The target is a transposase from an unclassified Enterococcus.

Target sequence: MDMNKAKMINDAVVSTVERKAEERGIERGIKEGREEVKIEVALYMLEKGLPLEVITDVTGLTVAELEDLQKN

Starting minibinder: SRAVVRQVPIAVPVVTEMKRSLVRRVRARGARSRAAVAMLRQTISILDEFARLAVRAGRRRLRRLARARLRGEPPPQ

Predicted structure:
Amino acid sequence: MDMNKAKMINDAVVSTVERKAEERGIERGIKEGREEVKIEVALYMLEKGLPLEVITDVTGLTVAELEDLQKN
Amino acid sequence: SRAVVRQVPIAVPVVTEMKRSLVRRVRARGARSRAAVAMLRQTISILDEFARLAVRAGRRRLRRLARARLRGEPPPQ
């Protein structure tokens, strides 16, 4: 077995795994950021006095979750 | 720092999707009544205001970062 070819193949596999792990980390950060934005939108709509039913329709949060946000 | 400021590049597409989804749901329920149209317009107006506030906050942060870099200072939070 050619030692240089085995090393190049191994390095390419490691590089691929590292790139995919970074991509999954980016995707997770975007998903978490979207949820944070939904909460901020809900808080703003609560401040503006929109009905809870409208806020749940828009944000996907439940009435219980909105009430919990208001306690804090 | 507020979550909205940290997530400015994400906030606009999220708000845009919320507006589109709302319009689709209202149309599916036969939202031709004046009350339903008024509620839709109010909700969209508030979402647009939120998006503008998020953009302004993000621009202020970018300006602070640029000023700190020109002065050779560490980035502000």

All structures and outcomes here come from computed predictions of the interface, and none was checked by experiment.

Trial 1 combined R6->A with L47->F, and predicted binding was reduced relative to the starting design, which served as the baseline. Binder R6, in helix 1, had no regular partner, while L47, in helix 2, rested against target V58. The variant could not be placed reliably on the target. A phenyl ring may have been too bulky for the leucine's space, but neither swap was tested alone.

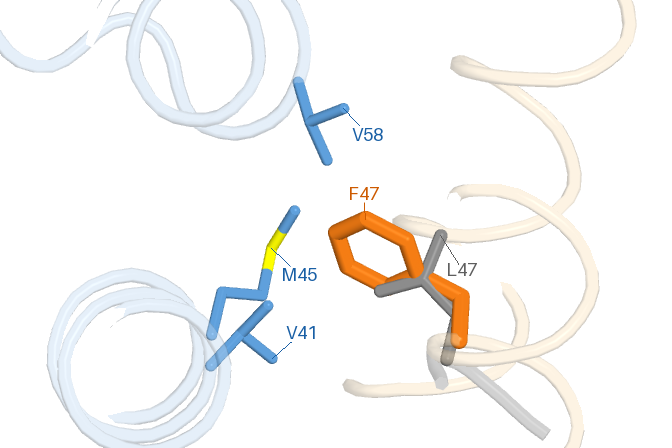
L47->F near target V41, M45 and V58, with the old side chain gray, the new one orange and target residues blue. Throughout, dashed lines are the polar contacts of just the one model drawn; the text counts only contacts that most of the models share.

Trial 2 made the swap E49->K in helix 2, and the modelled interface deteriorated sharply. The glutamate had lain against target Y44, hydrogen-bonded to it and formed a salt bridge with target K48. With lysine, no convincing complex emerged, plausibly because the swap put one positive charge beside another.

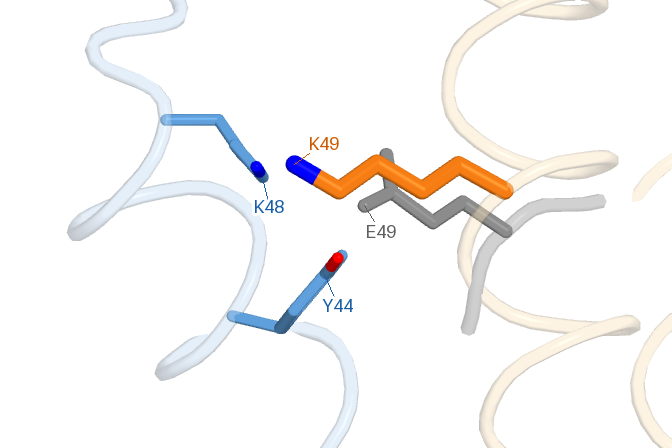
E49->K beside target Y44 and K48.

Trial 3 tried P13->S in helix 1, and predicted binding was improved. The proline had made no lasting contact, whereas the serine hydrogen-bonded to target R34. Replacing a proline also restores a backbone NH, which may have steadied the helix. Although binder R25 lost its packing against target D57, this design became the baseline.

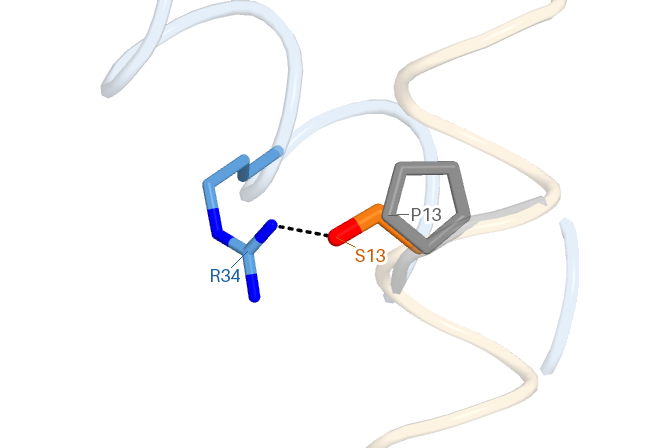
P13->S beside target R34.

In trial 4, I10->K underperformed badly in silico. This helix 1 isoleucine had leaned on target R34, and the lysine variant had no dependable binding position. Arginine offers a hydrocarbon stem for nonpolar packing, but its charged tip would be expected to repel a lysine.

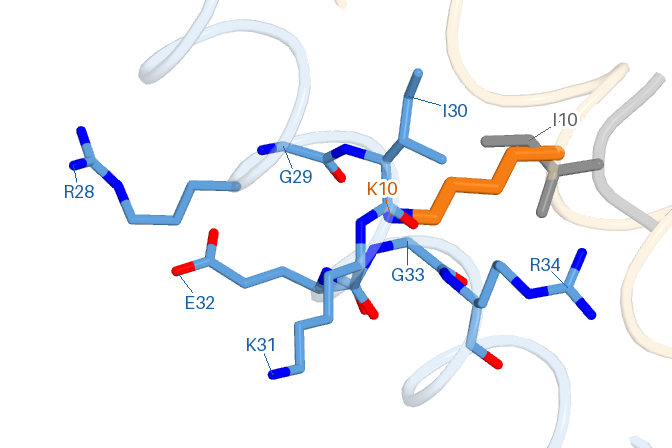
I10->K with the target stretch from R28 to R34.

Trial 5 paired V15->F with I46->V, and predicted affinity was much lower. Binder V15, in helix 1, had only grazed target V41, while I46, in helix 2, had nestled among target Y44, K48 and L50. The variant's placement was uncertain. Crowding from the larger ring or a gap left by the shorter valine could each have been responsible.

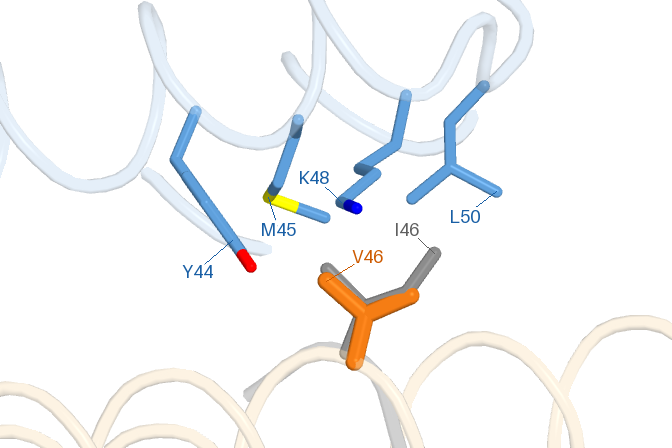
I46->V among target Y44, M45, K48 and L50.

Trial 6 introduced Q42->D in helix 2, a swap expected to hurt considerably. The glutamine had touched target L50, and the aspartate variant gave no trustworthy complex. Aspartate is shorter and holds its charge close to the backbone, so it probably made a poor neighbour for a leucine.

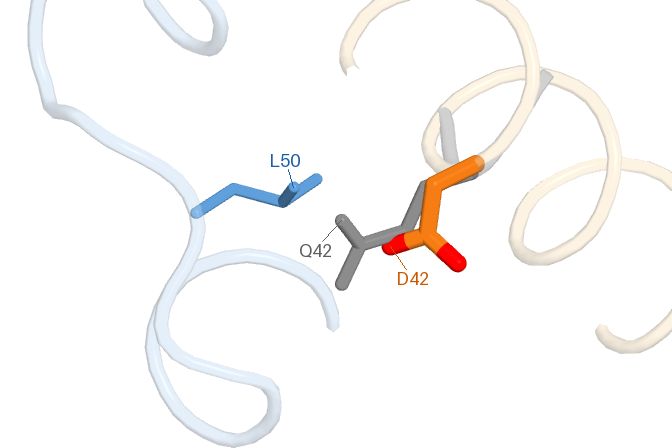
Q42->D beside target L50.

Trial 7 put Q42->W at the same site, and predicted binding was greatly reduced. Again, a defined contact with target L50 gave way to an unresolved binding mode. Hydrophobicity alone was apparently not enough, and the rigid indole may have fitted poorly where a slim, flexible chain had lain.

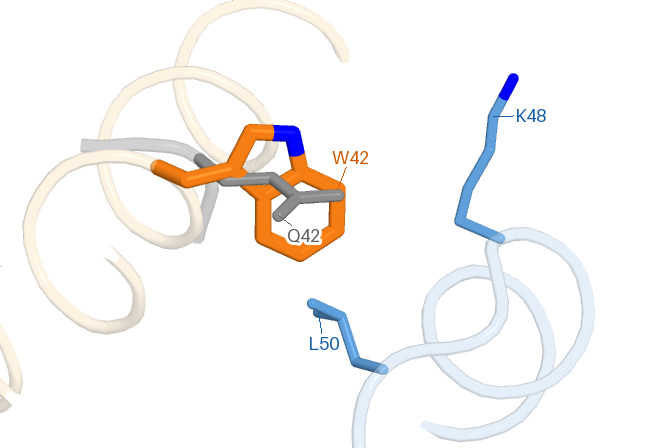
Q42->W near target K48 and L50.

Trial 8 joined E49->G with E73->R, and the modelled interface improved greatly. The glycine only brushed target Y44, giving up the hydrogen bond to it and the salt bridge to target K48. Binder position 73, in a loop, had no consistent contact before or after. Elsewhere, binder I10 gained packing against target I30, binder F50 reached target V37, and binder R59 formed a salt bridge with target E40.

The contacts at the swapped positions did not explain the gain. A small shift in seating or the binder's more positive charge may have contributed, but neither swap could be credited alone. Both entered the baseline.

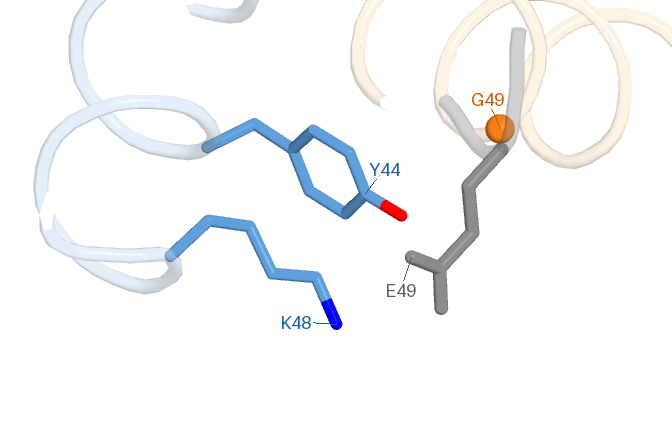
E49->G beside target Y44 and K48.

With L53->Q and Q77->E in trial 9, predicted affinity was far lower. Binder L53, in helix 2, had sat against target Y44, whereas the terminal Q77 had no fixed partner. No reliable arrangement was found for the variant. Loss of nonpolar cover for the tyrosine ring seemed the likelier cause, though the added negative charge could not be excluded.

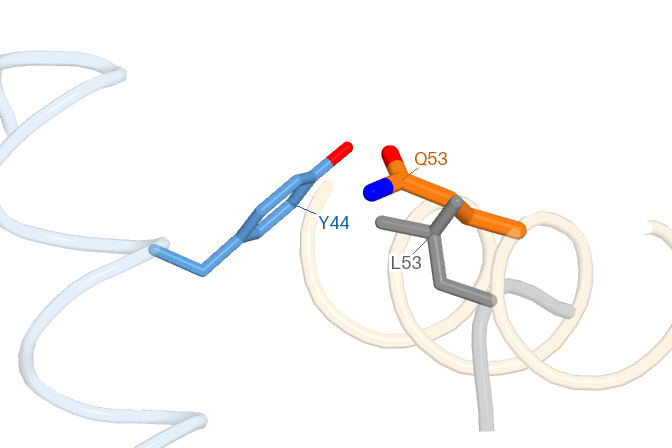
L53->Q beside target Y44.

Trial 10 tested F50->V, which underperformed by a wide margin in silico. From helix 2, the phenylalanine had spanned target V37, E40, V41 and Y44. The valine variant had no well-defined position on the target, probably because so small a side chain could not fill that broad patch.

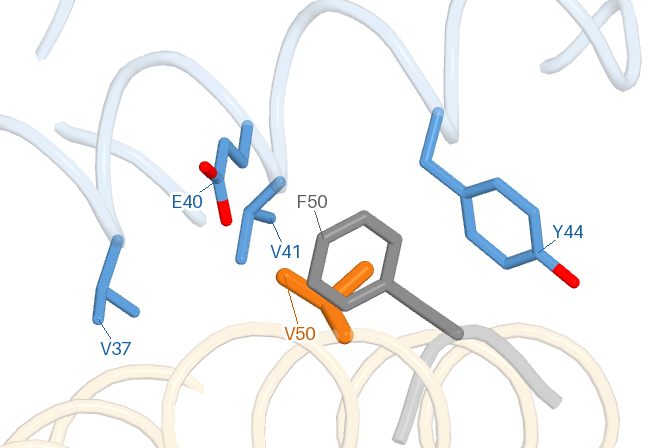
F50->V among target V37, E40, V41 and Y44.

Trial 11 brought R25->K together with P76->R, and predicted binding was strongly reduced. Binder R25, in helix 1, had formed a salt bridge with target D57, while the lysine instead hydrogen-bonded to that residue's backbone. Binder loop position 76 had no steady partner either way. Arginine's forked tip may suit the carboxylate better than lysine's single amine, although the loop swap could also have mattered.

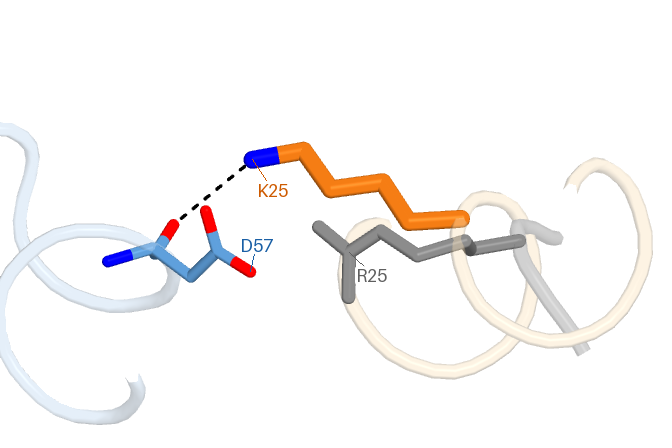
R25->K beside target D57.

Trial 12 combined Q42->R with G49->E and outperformed the baseline in silico. The arginine kept the contact with target L50 and added a hydrogen bond to the backbone of target K48. Unlike aspartate or tryptophan, it offers a long, flexible stem ending in hydrogen-bond donors, which may explain the fit. The restored glutamate recovered its packing and hydrogen bond with target Y44 and its salt bridge with target K48.

Meanwhile, binder I10, R61 and L62 lost contacts with target I30, E47 and L43, respectively. The two swaps' contributions could not be separated, and both were carried forward.

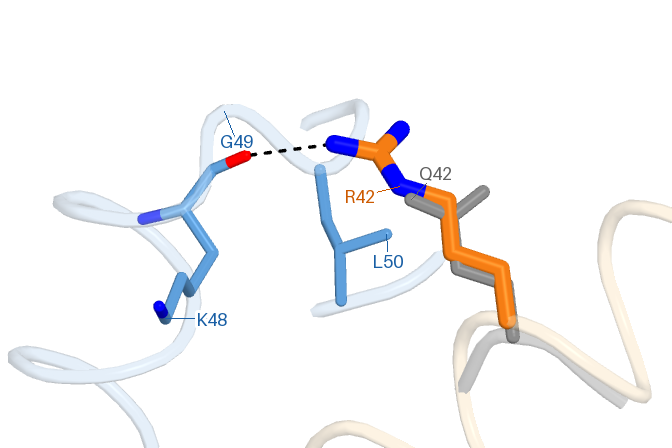
Q42->R near target K48, G49 and L50.

In trial 13, with M18->H and R69->K, the modelled interface deteriorated. The helix 1 methionine had fitted among target K38, V41, V58 and T59, but histidine kept only V58, touching it and hydrogen-bonding to its backbone. In helix 3, where binder R69 had been unengaged, the lysine hydrogen-bonded to the backbone of target D68 and K71 and touched target L69. Binder R61, L62 and L70 also picked up target E47, L43 and E36, respectively. These additions apparently could not make up for the methionine's lost packing.

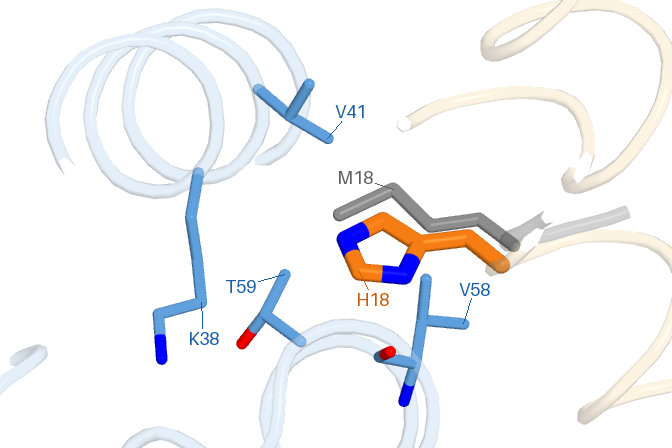
M18->H among target K38, V41, V58 and T59.

Trial 14 made the swap L22->E in helix 1, and predicted affinity was much lower. The leucine had pressed against target V58, and the glutamate variant could not be positioned with confidence. Burying a carboxylate against a valine would cost hydration with no charged contact to replace it.

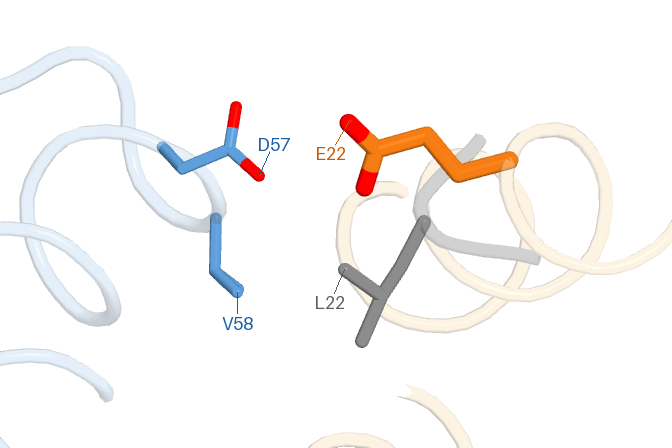
L22->E near target D57 and V58.

Trial 15 paired R6->Y with R59->T, leaving predicted binding essentially unchanged. Binder position 6 had no persistent contact with either side chain. In helix 3, the threonine gave up the arginine's salt bridge to target E40, suggesting that this pairing was dispensable. The baseline was kept without either swap.

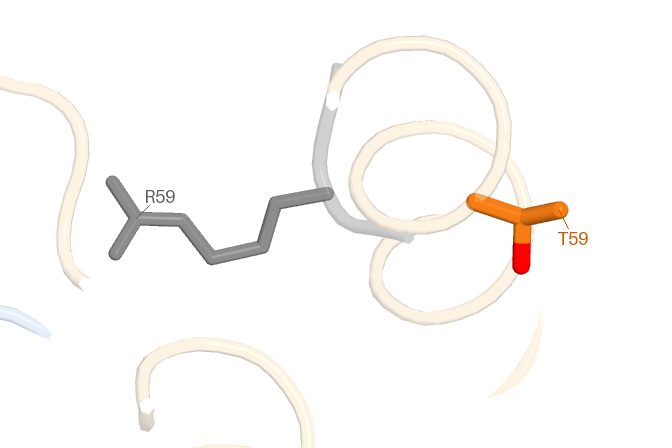
R59->T, with no target residue near enough to be drawn.

Trial 16 tried M18->Q, and the modelled interface deteriorated severely. The packing against target K38, V41, V58 and T59 gave way to an uncertain placement. Glutamine has roughly methionine's reach but a polar tip, so this result, like the histidine one, pointed to a need for nonpolar character here.

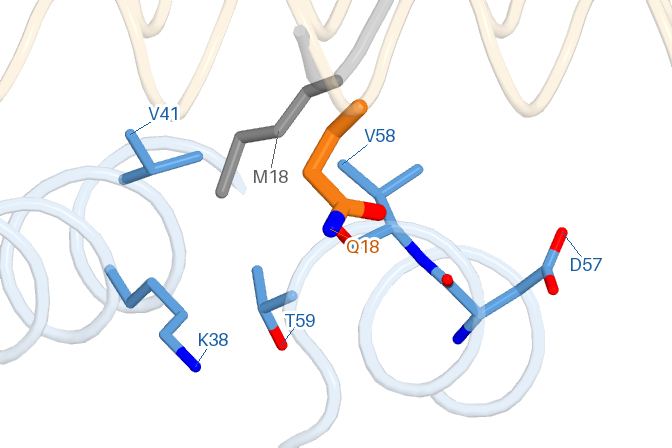
M18->Q among target K38, V41, D57, V58 and T59.

The best design overall came from trial 12 and far outperformed the start in silico. It carried P13->S, Q42->R and E73->R, with binder E49 back in place.

Final sequence: SRAVVRQVPIAVSVVTEMKRSLVRRVRARGARSRAAVAMLRRTISILDEFARLAVRAGRRRLRRLARARLRGRPPPQ

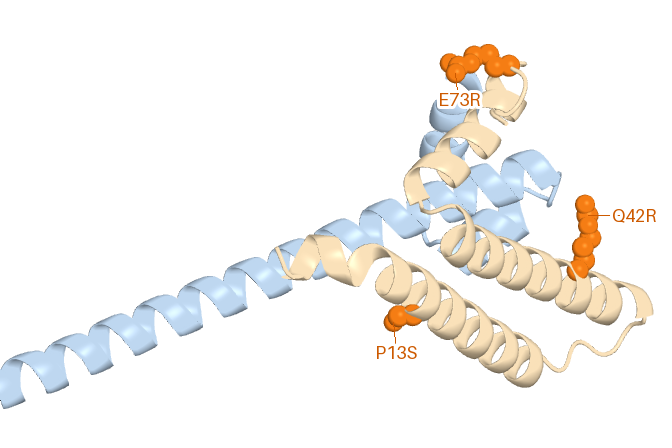
The whole final complex, with the target pale blue, the binder pale orange and side chains that differ from the start as orange spheres.

The predictions favored a binder whose first two helices covered the target's nonpolar surface around V37, V41, Y44, L50 and V58. Single swaps gave the clearest support to binder I10, M18, L22 and F50: aliphatic side chains at 10 and 22, a flexible nonpolar one at 18 and a large aromatic at 50. Paired swaps suggested keeping binder I46, L47 and L53 as well.

Around that core, the predictions favored binder S13 hydrogen-bonding to target R34, binder R25 pairing with target D57, and the long, flexible binder R42 reaching the backbone of target K48. Binder E49 complemented target Y44 and K48, although glycine was tolerated there alongside E73->R. The binder changes to avoid were lysine at 10 or 49, polar or charged replacements at 18 and 22, a small side chain at 50, and aspartate or tryptophan at 42.